# Shaping a minibinder against a DUF6221 family protein

The target is a DUF6221 family protein from Actinomycetes, and the sequence used here may be a single domain of it. The binding site combines an exposed strand edge with a neighboring surface of helices and loops, rich in aromatic and acidic residues.

Target sequence: MDELITFLRERLDEDERVASTAGDGGDCGTWTTTGETVDFDQYEISGFHPSTGAHVARHDPARTLREVEAKKRILDELEGFIAEAEDLPQDERNADKAEGFGILRLMALPYSDHPAYQEEWRP

Starting binder, 90 residues: GVRVTRTYQGGRIAQIVFEQRLPDGRILRVTIQRPDGSPYTRAEIDHLLRVLDHLLNQLLRILRGISEDVQNAIRRIIVAVRAQIREVNQ

Backbone model:
Amino acid sequence: MDELITFLRERLDEDERVASTAGDGGDCGTWTTTGETVDFDQYEISGFHPSTGAHVARHDPARTLREVEAKKRILDELEGFIAEAEDLPQDERNADKAEGFGILRLMALPYSDHPAYQEEWRP
Amino acid sequence: GVRVTRTYQGGRIAQIVFEQRLPDGRILRVTIQRPDGSPYTRAEIDHLLRVLDHLLNQLLRILRGISEDVQNAIRRIIVAVRAQIREVNQ
């Protein structure tokens, strides 16, 4: 189960790096869309179906970084919860660890197509 | 394949355009250009191409499970971006 926490940490760090790098040099802002075009400051991409362009713009680097920060805080809280459970009597310890790892498995679902994902983690 | 067009001003790159045709006839076009149209230094264009590589990979993540044709076009453009990085640095 420590492998699941490590996996999640690595996935979140990678998401942070990609989003931060995409905005490096001052392009870490909000993406905008007009018709078939998405504007990324010094980059413009056109030829999207309008609904696809809107979806892309909704998931800009600024939003991605906020999501990663929140998920890292949740991961920290869950790791602490599981660690504190080790000090409990066996029945309570087993119940709390199952609850904590259950939530971690849900957090891992978005990454279930990653090569390092283990199918035993699927909820 | 991906069509790559460079526009120069004073011997320096002022614009790069990557174009990939989609199966429905639309063209997915990625343009690198300053708002004022002024040219880039080699270091600037190298940096922008590397950032574009990361941006396009983030778009693949955002578009996972959505529009396979667009994702395939983006993957082809990534290959072309990486080729341009090598060409700029030769």

None of these binders has been made or assayed, so all structures and effects on binding are predictions.

At the start, the binder's third strand pairs with the target's backbone at Ser46 and Glu44, and the loop after it continues the pairing at target Gln42. The binder's first helix lies across target Tyr43, Phe40, Trp31 and Val56. Each candidate is built from, and compared with, the best design so far, called the working design. Substitutions always refer to the binder.

## The third strand and the first helix

The first candidate combines Ile27Phe and Arg61Val, and predicted binding is essentially unchanged. Strand position 27 only grazes target Ser46 and Gly47 with either side chain. In the helix, Val61 gives up a salt bridge to target Asp15, which suggests that this charge pair is dispensable. The starting binder remains the working design.

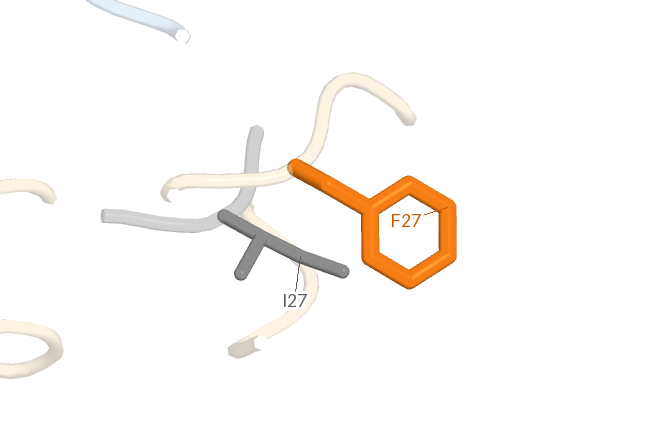
Ile27Phe, with no target residue near enough to draw; in the close-ups, old side chains are gray, new ones orange and target residues blue. Each close-up shows one of several predicted models, with close polar atoms joined by dashes; the text follows the consensus of the predictions, so the two can differ.

Arg26Tyr with His47Lys is predicted to diminish binding. The complex cannot be placed reliably, so only the old contacts are known: strand residue Arg26 hydrogen bonds to the backbone of target Gly47 and rests against target His49, while helix residue His47 brushes target Asp24. Losing the arginine's hydrogen bond is one possible cause.

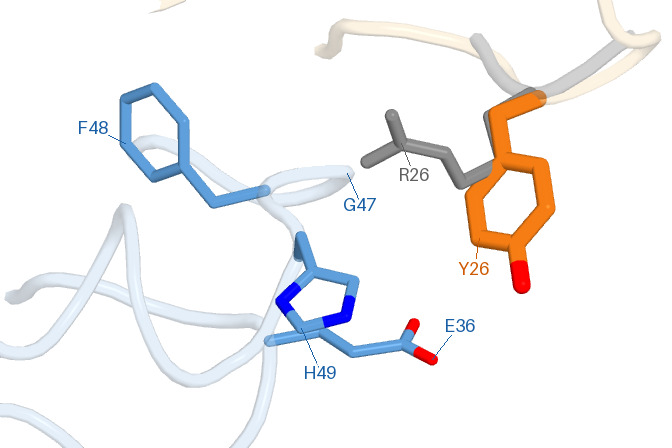
Arg26Tyr beside target Glu36, Gly47, Phe48 and His49.

Next come Gln33Arg and Leu55Ile, whose predicted effect is positive. Loop residue Arg33 keeps the backbone pairing with target Gln42 and adds a hydrogen bond to that residue's backbone. In the helix, Ile55 touches target Trp31, Phe40 and Tyr43 as leucine did, and also reaches target Ala22. Either change could be responsible, and both enter the working design.

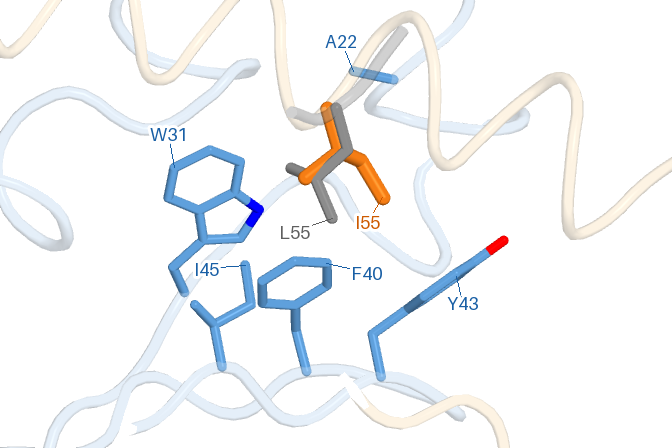
Leu55Ile among target Ala22, Trp31, Phe40, Tyr43 and Ile45.

A candidate carrying Leu48Met and Gln58Asn, both in the helix, is less likely to bind, by the model. Met48 reproduces leucine's contacts with target Gln42 and Tyr43. Gln58 lies against target Trp31 and hydrogen bonds to target Thr64 and the His59 backbone, whereas Asn58 meets only target Val18. Asparagine, one carbon shorter, probably cannot span the distance.

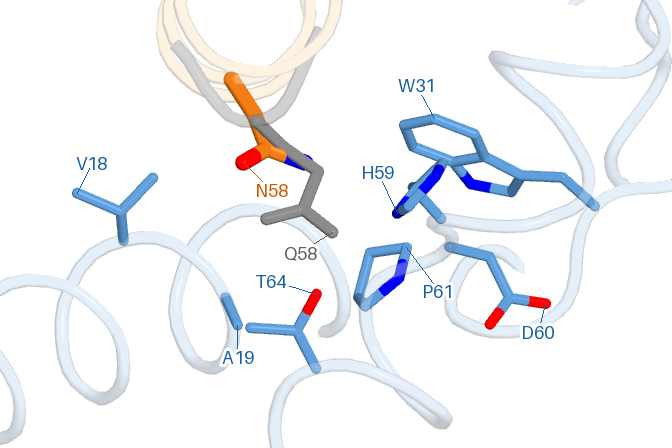
Gln58Asn with target Val18, Trp31, His59 and Thr64.

## The far end of the helix and its loop

Together, Arg26Ile and Arg64Gln are computed to be unfavorable. On the strand, Ile26 touches target Gly47 but has no side-chain donor for its backbone. In the loop, Arg64 forms a salt bridge with target Asp113 and a hydrogen bond to the backbone of target Pro110; neutral Gln64 manages only a hydrogen bond to the aspartate. Both losses may contribute.

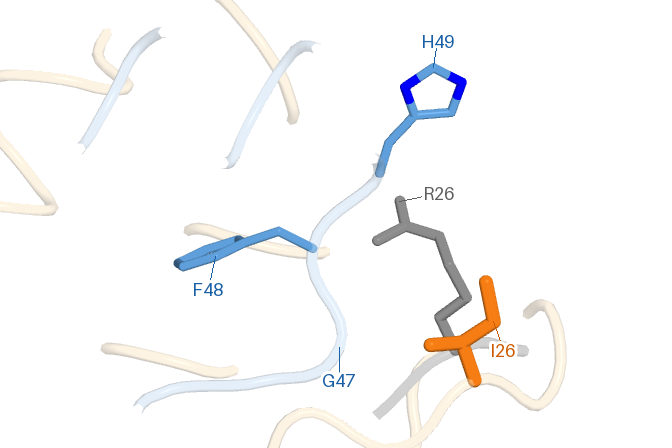
Arg26Ile near target Gly47, Phe48 and His49.

Pairing Ile62Leu with Arg64Gln also has a negative predicted effect. Leu62 keeps a backbone hydrogen bond to target His55 and contact with target His59, but leaves target Trp31 and Val56. Gln64 has no lasting partner here. Its presence in both of these weaker candidates suggests that a positive charge beside target Asp113 is useful.

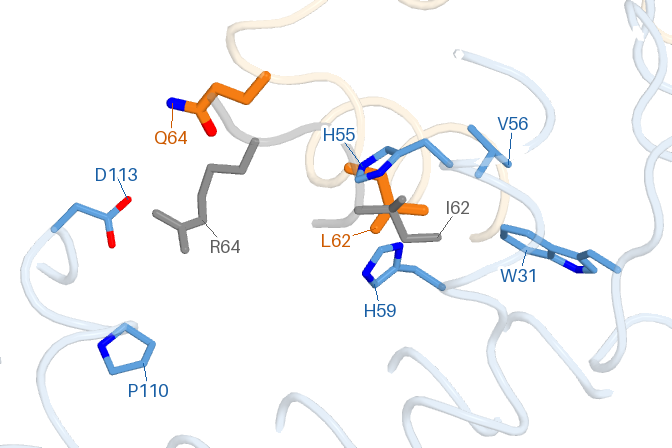
Ile62Leu and Arg64Gln with target Trp31, His55, Val56, His59, Pro110 and Asp113.

Leu59Tyr plus Arg61His is predicted to diminish binding sharply. No dependable arrangement of the complex emerges. Leu59 sits against target Trp31 and Val56, a nonpolar patch that may not accommodate a large ring with a hydroxyl. Arg61's salt bridges to target Asp15 and Glu67 are also at stake, although the first candidate does without this arginine.

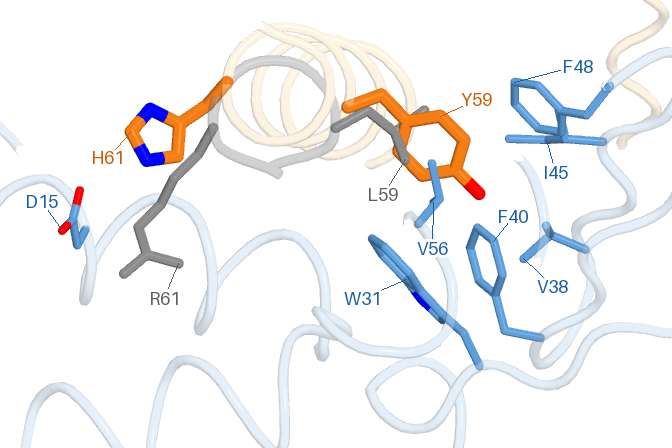
Leu59Tyr and Arg61His with target Asp15, Trp31, Phe40, Phe48 and Val56.

With Ile55Leu and Ile66Arg, the binder is far less likely to bind, by the model. Again its position on the target is uncertain. Leu55 is compatible with a defined interface in the starting binder, so suspicion falls on position 66, where a long, charged side chain replaces the isoleucine lying against target His55.

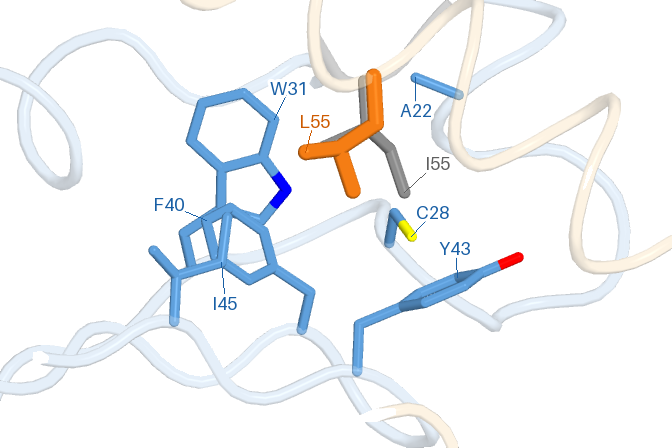
Ile55Leu among target Ala22, Trp31, Phe40 and Tyr43.

## Around target Tyr43 and the strand edge

Leu48Arg with Ile62Leu is predicted to boost binding. Arg48 retains leucine's contacts with target Gln42 and Tyr43, and adds a salt bridge to target Asp24 and a further hydrogen bond to the tyrosine. Arginine suits such a border, with a hydrocarbon stem for packing and a charged tip for the acid. Leu62 sheds the same contacts as before and binder Arg33 loses its bonds to target Gln42, so Arg48 is the likelier source of the gain. Both substitutions are carried forward.

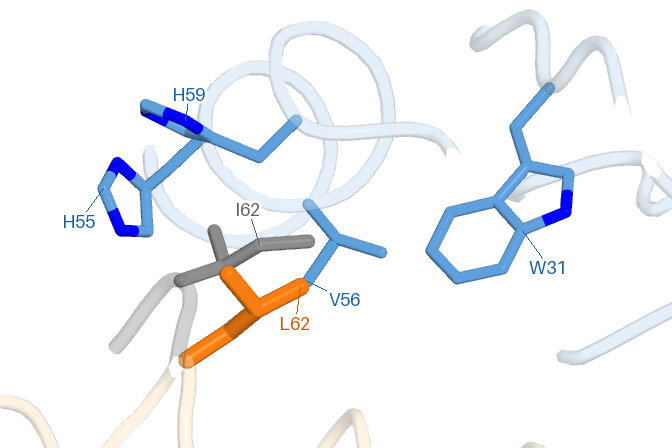
Ile62Leu beside target Trp31, His55, Val56 and His59.

The predicted effect of Arg26Leu and Val30Asp, both on the strand, is negative. Leu26 loses the hydrogen bond to target Gly47 and only skims the surface. Asp30 still touches target Ile45, but holding a carboxylate against a hydrocarbon side chain probably costs favorable contact with water.

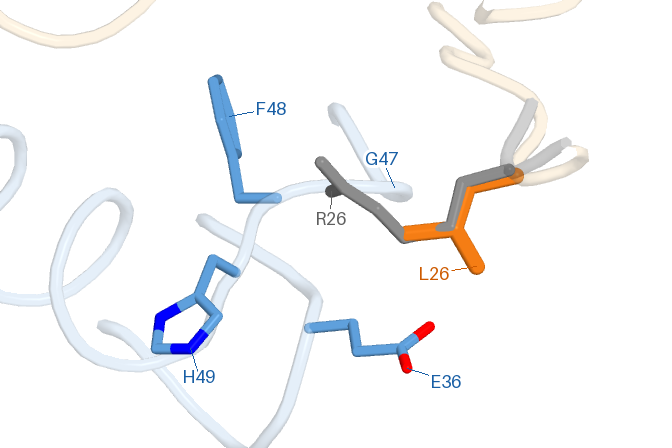
Arg26Leu near target Glu36, Gly47, Phe48 and His49.

## The hydrophobic center

Leu59Trp and Val70Leu are computed to be unfavorable as a pair. Trp59 keeps target Trp31 and Val56 and exchanges target Phe40 for Val38, Ile45 and Phe48. Meanwhile Leu70, in the second helix, meets target Phe48 more loosely than valine did, and binder Arg26 and Leu28 lose their hold on the target. The indole may gain its contacts by crowding out its neighbors.

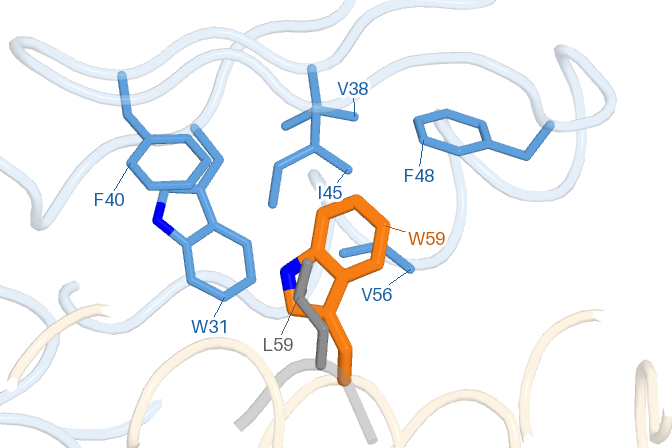
Leu59Trp among target Trp31, Val38, Phe40, Ile45, Phe48 and Val56.

For Leu59Ile with Leu63Phe, the predicted effect is strongly negative. Ile59 touches target Phe40 but no longer Trp31 or Val56. Phe63, at the helix's end, keeps target Val56 while turning from target Thr52 toward His55 and His59. The larger ring may alter how the helix is seated.

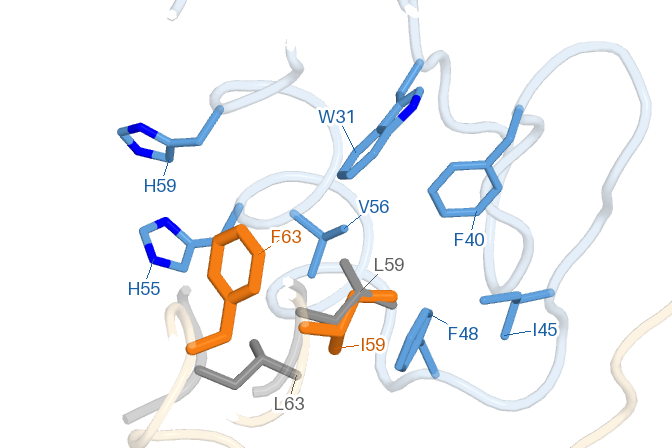
Leu59Ile and Leu63Phe with target Trp31, Phe40, His55, Val56 and His59.

Ile27Leu with Leu63Phe is likewise predicted to diminish binding greatly. Position 27 stays at the margin, Phe63 makes the same shift, and binder Leu28 loses target Ile45 and Phe48. As the substitution common to both large drops, Leu63Phe is their most plausible cause.

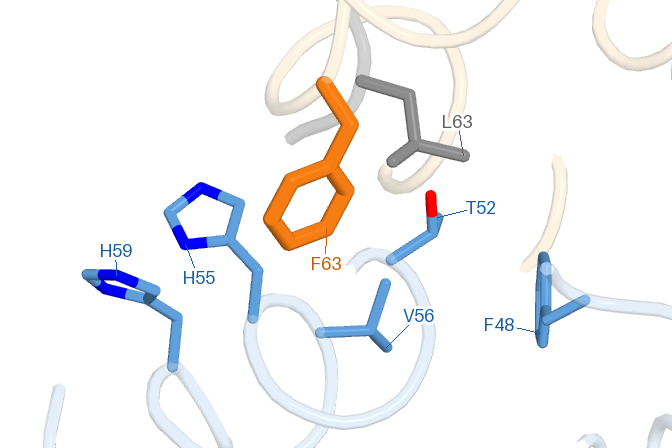
Leu63Phe beside target Phe48, Thr52, His55, Val56 and His59.

The combination of Leu28Thr, Leu52Val and Arg61Met is computed to be highly unfavorable. Smaller, more polar Thr28 no longer covers target Ile45 and Phe48. Val52 still touches target Tyr43 but lacks leucine's backbone hydrogen bond to it. Position 61 has little contact before or after, so the two shortened side chains are the better explanation.

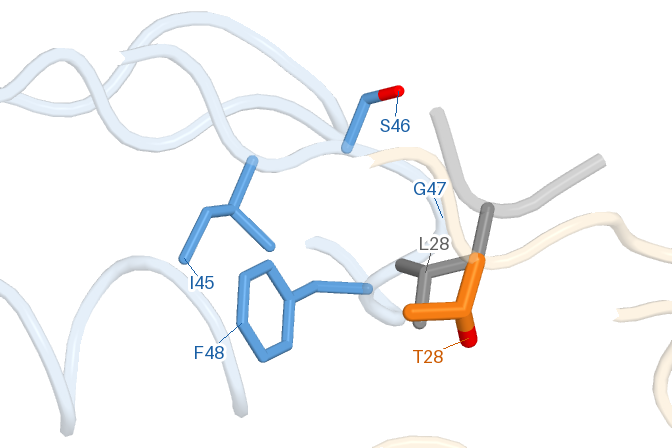
Leu28Thr near target Ile45, Ser46, Gly47 and Phe48.

Val51Gly and Leu62Asn leave the binder much less likely to bind, by the model. Gly51 abandons most of valine's contact with target Asp24 and Tyr43, and glycine tends to destabilize helices. Asn62 preserves leucine's contacts and adds a hydrogen bond to the backbone of target His59, which apparently does not compensate.

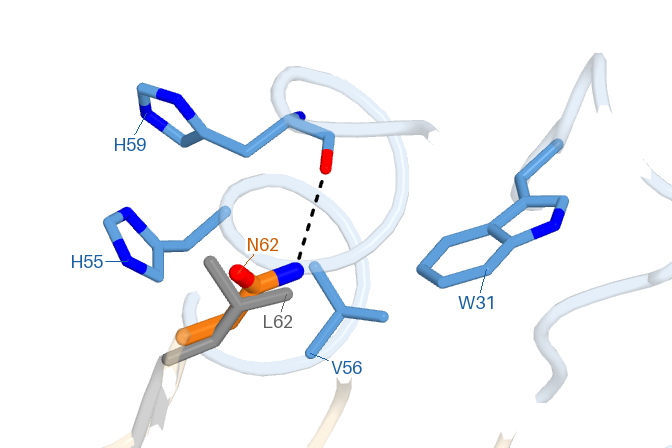
Leu62Asn with target Trp31, His55, Val56 and His59.

## The helix face toward target Ala22 and Asp24

Leu28Ser, Ile55Phe and Gln58Glu together have a large negative predicted effect. The model finds no convincing placement. Serine removes the nonpolar cover on target Ile45 and Phe48, phenylalanine may overfill the space by target Ala22, Phe40 and Tyr43, and glutamate brings negative charge to an acidic target. These possibilities cannot be separated.

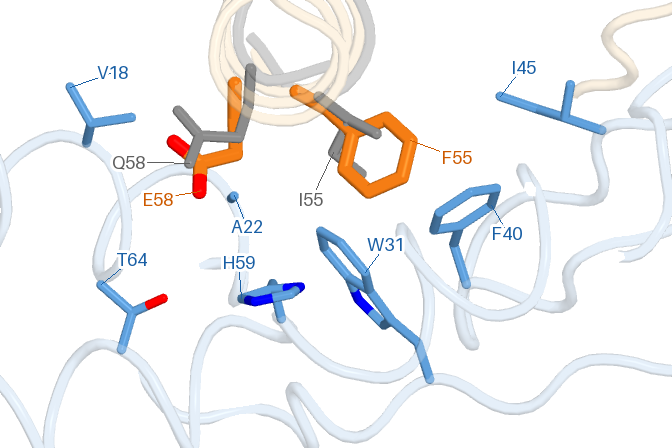
Ile55Phe and Gln58Glu with target Val18, Ala22, Trp31, Phe40 and Thr64.

Arg48Trp with His54Gln is predicted to diminish binding severely. Trp48 lies against target Asp24, Cys28, Gln42 and Tyr43, but forfeits the salt bridge and arginine's added hydrogen bond. Gln54 loosens histidine's contact with target Thr21. The result fits the idea that charge pairing matters more than bulk at position 48.

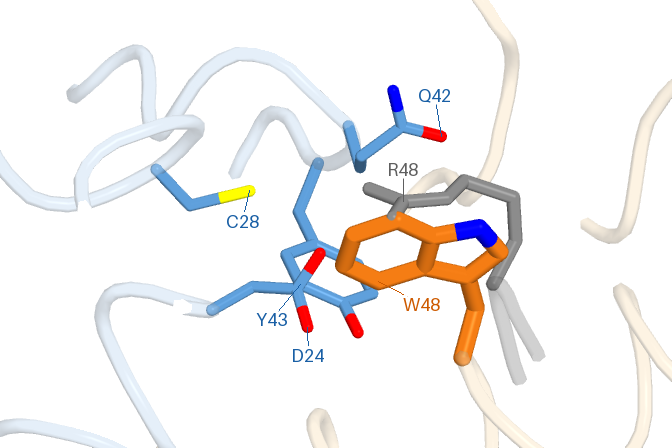
Arg48Trp among target Asp24, Cys28, Gln42 and Tyr43.

Ile27Tyr and Gln58Tyr are computed to be favorable. Tyr27 remains peripheral. Gln58 by now only grazes target Val18 and Trp31, whereas Tyr58 nestles among target Val18, Ala19, Ala22, Trp31, Asp60 and Pro61. It also hydrogen bonds to target Thr64 and the backbone of target His59 and Asp60. A ring with a polar tip suits this mixed pocket and probably explains the gain, though binder Arg33 also picks up a salt bridge to target Asp39. Both tyrosines join the working design.

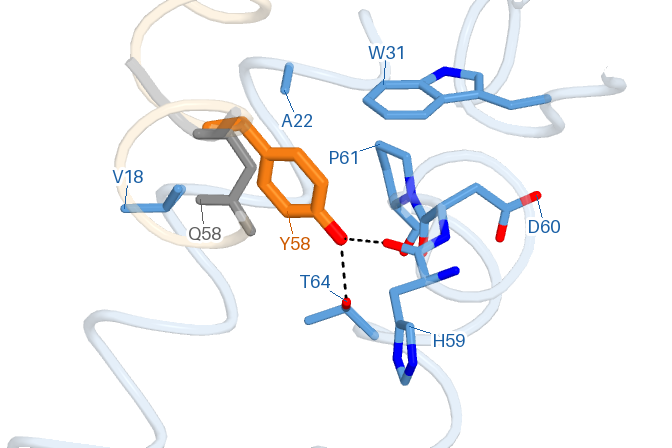
Gln58Tyr with target Val18, Ala22, Trp31, His59, Asp60, Pro61 and Thr64.

A candidate with Ile55Ala, Leu59Ile and Asn72Asp is more likely to bind, by the model. Ala55 retains only target Phe40, giving up target Ala22, Trp31 and Tyr43. Ile59 matches leucine's contacts with target Trp31 and Val56, and position 72, in the second helix, has no consistent target contact either way. The contacts do not explain the gain, although alanine's preference for helices might help. All three substitutions are kept.

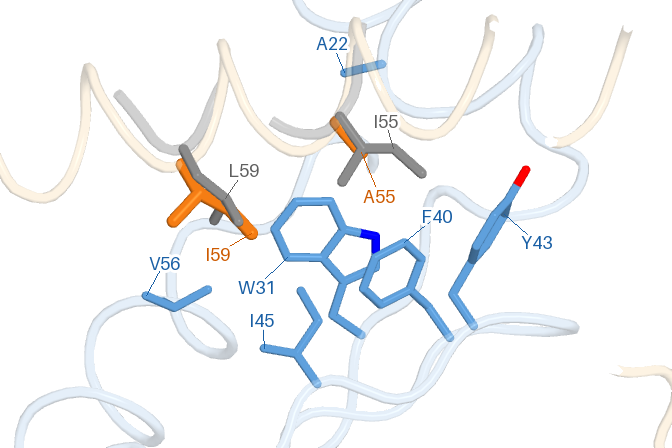
Ile55Ala and Leu59Ile with target Ala22, Trp31, Phe40, Tyr43, Ile45 and Val56.

## The complete interface

This last working design is the best overall. It has a confidently modelled interface and is predicted to bind far better than the start, carrying Ile27Tyr, Gln33Arg, Leu48Arg, Leu55Ala, Gln58Tyr, Leu59Ile, Ile62Leu and Asn72Asp.

Final binder: GVRVTRTYQGGRIAQIVFEQRLPDGRYLRVTIRRPDGSPYTRAEIDHRLRVLDHALNYILRLLRGISEDVQDAIRRIIVAVRAQIREVNQ

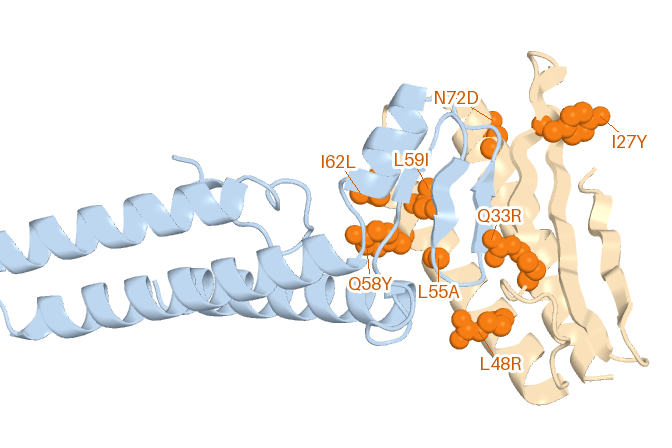
The final complex, with the target pale blue, the binder pale orange and side chains that differ from the start as orange spheres.

Because substitutions come in groups, preferences at single positions are inferences. The predictions favor a binder that pairs its backbone with the target's strand edge and lays a helix over the adjacent aromatic surface. On the strand, they favor nonpolar Leu28 and Val30 against target Phe48 and Ile45. Along the helix, they favor Val51 and Leu52 on target Tyr43, a compact residue at 55 over target Phe40, and leucine or isoleucine at 59 and leucine at 63 by target Val56. Tyrosine at 58 fills the pocket between target Trp31 and Thr64.

Around this center, the predictions favor arginines: binder 48 for target Asp24, 33 for target Asp39, 64 for target Asp113 and 26 for the backbone of target Gly47. Binder positions 27 and 61 appear tolerant. The changes to avoid, on these predictions, are aromatic rings at 48, 55, 59 or 63, small polar residues at 28, charge at 30 or 66, and glycine at 51.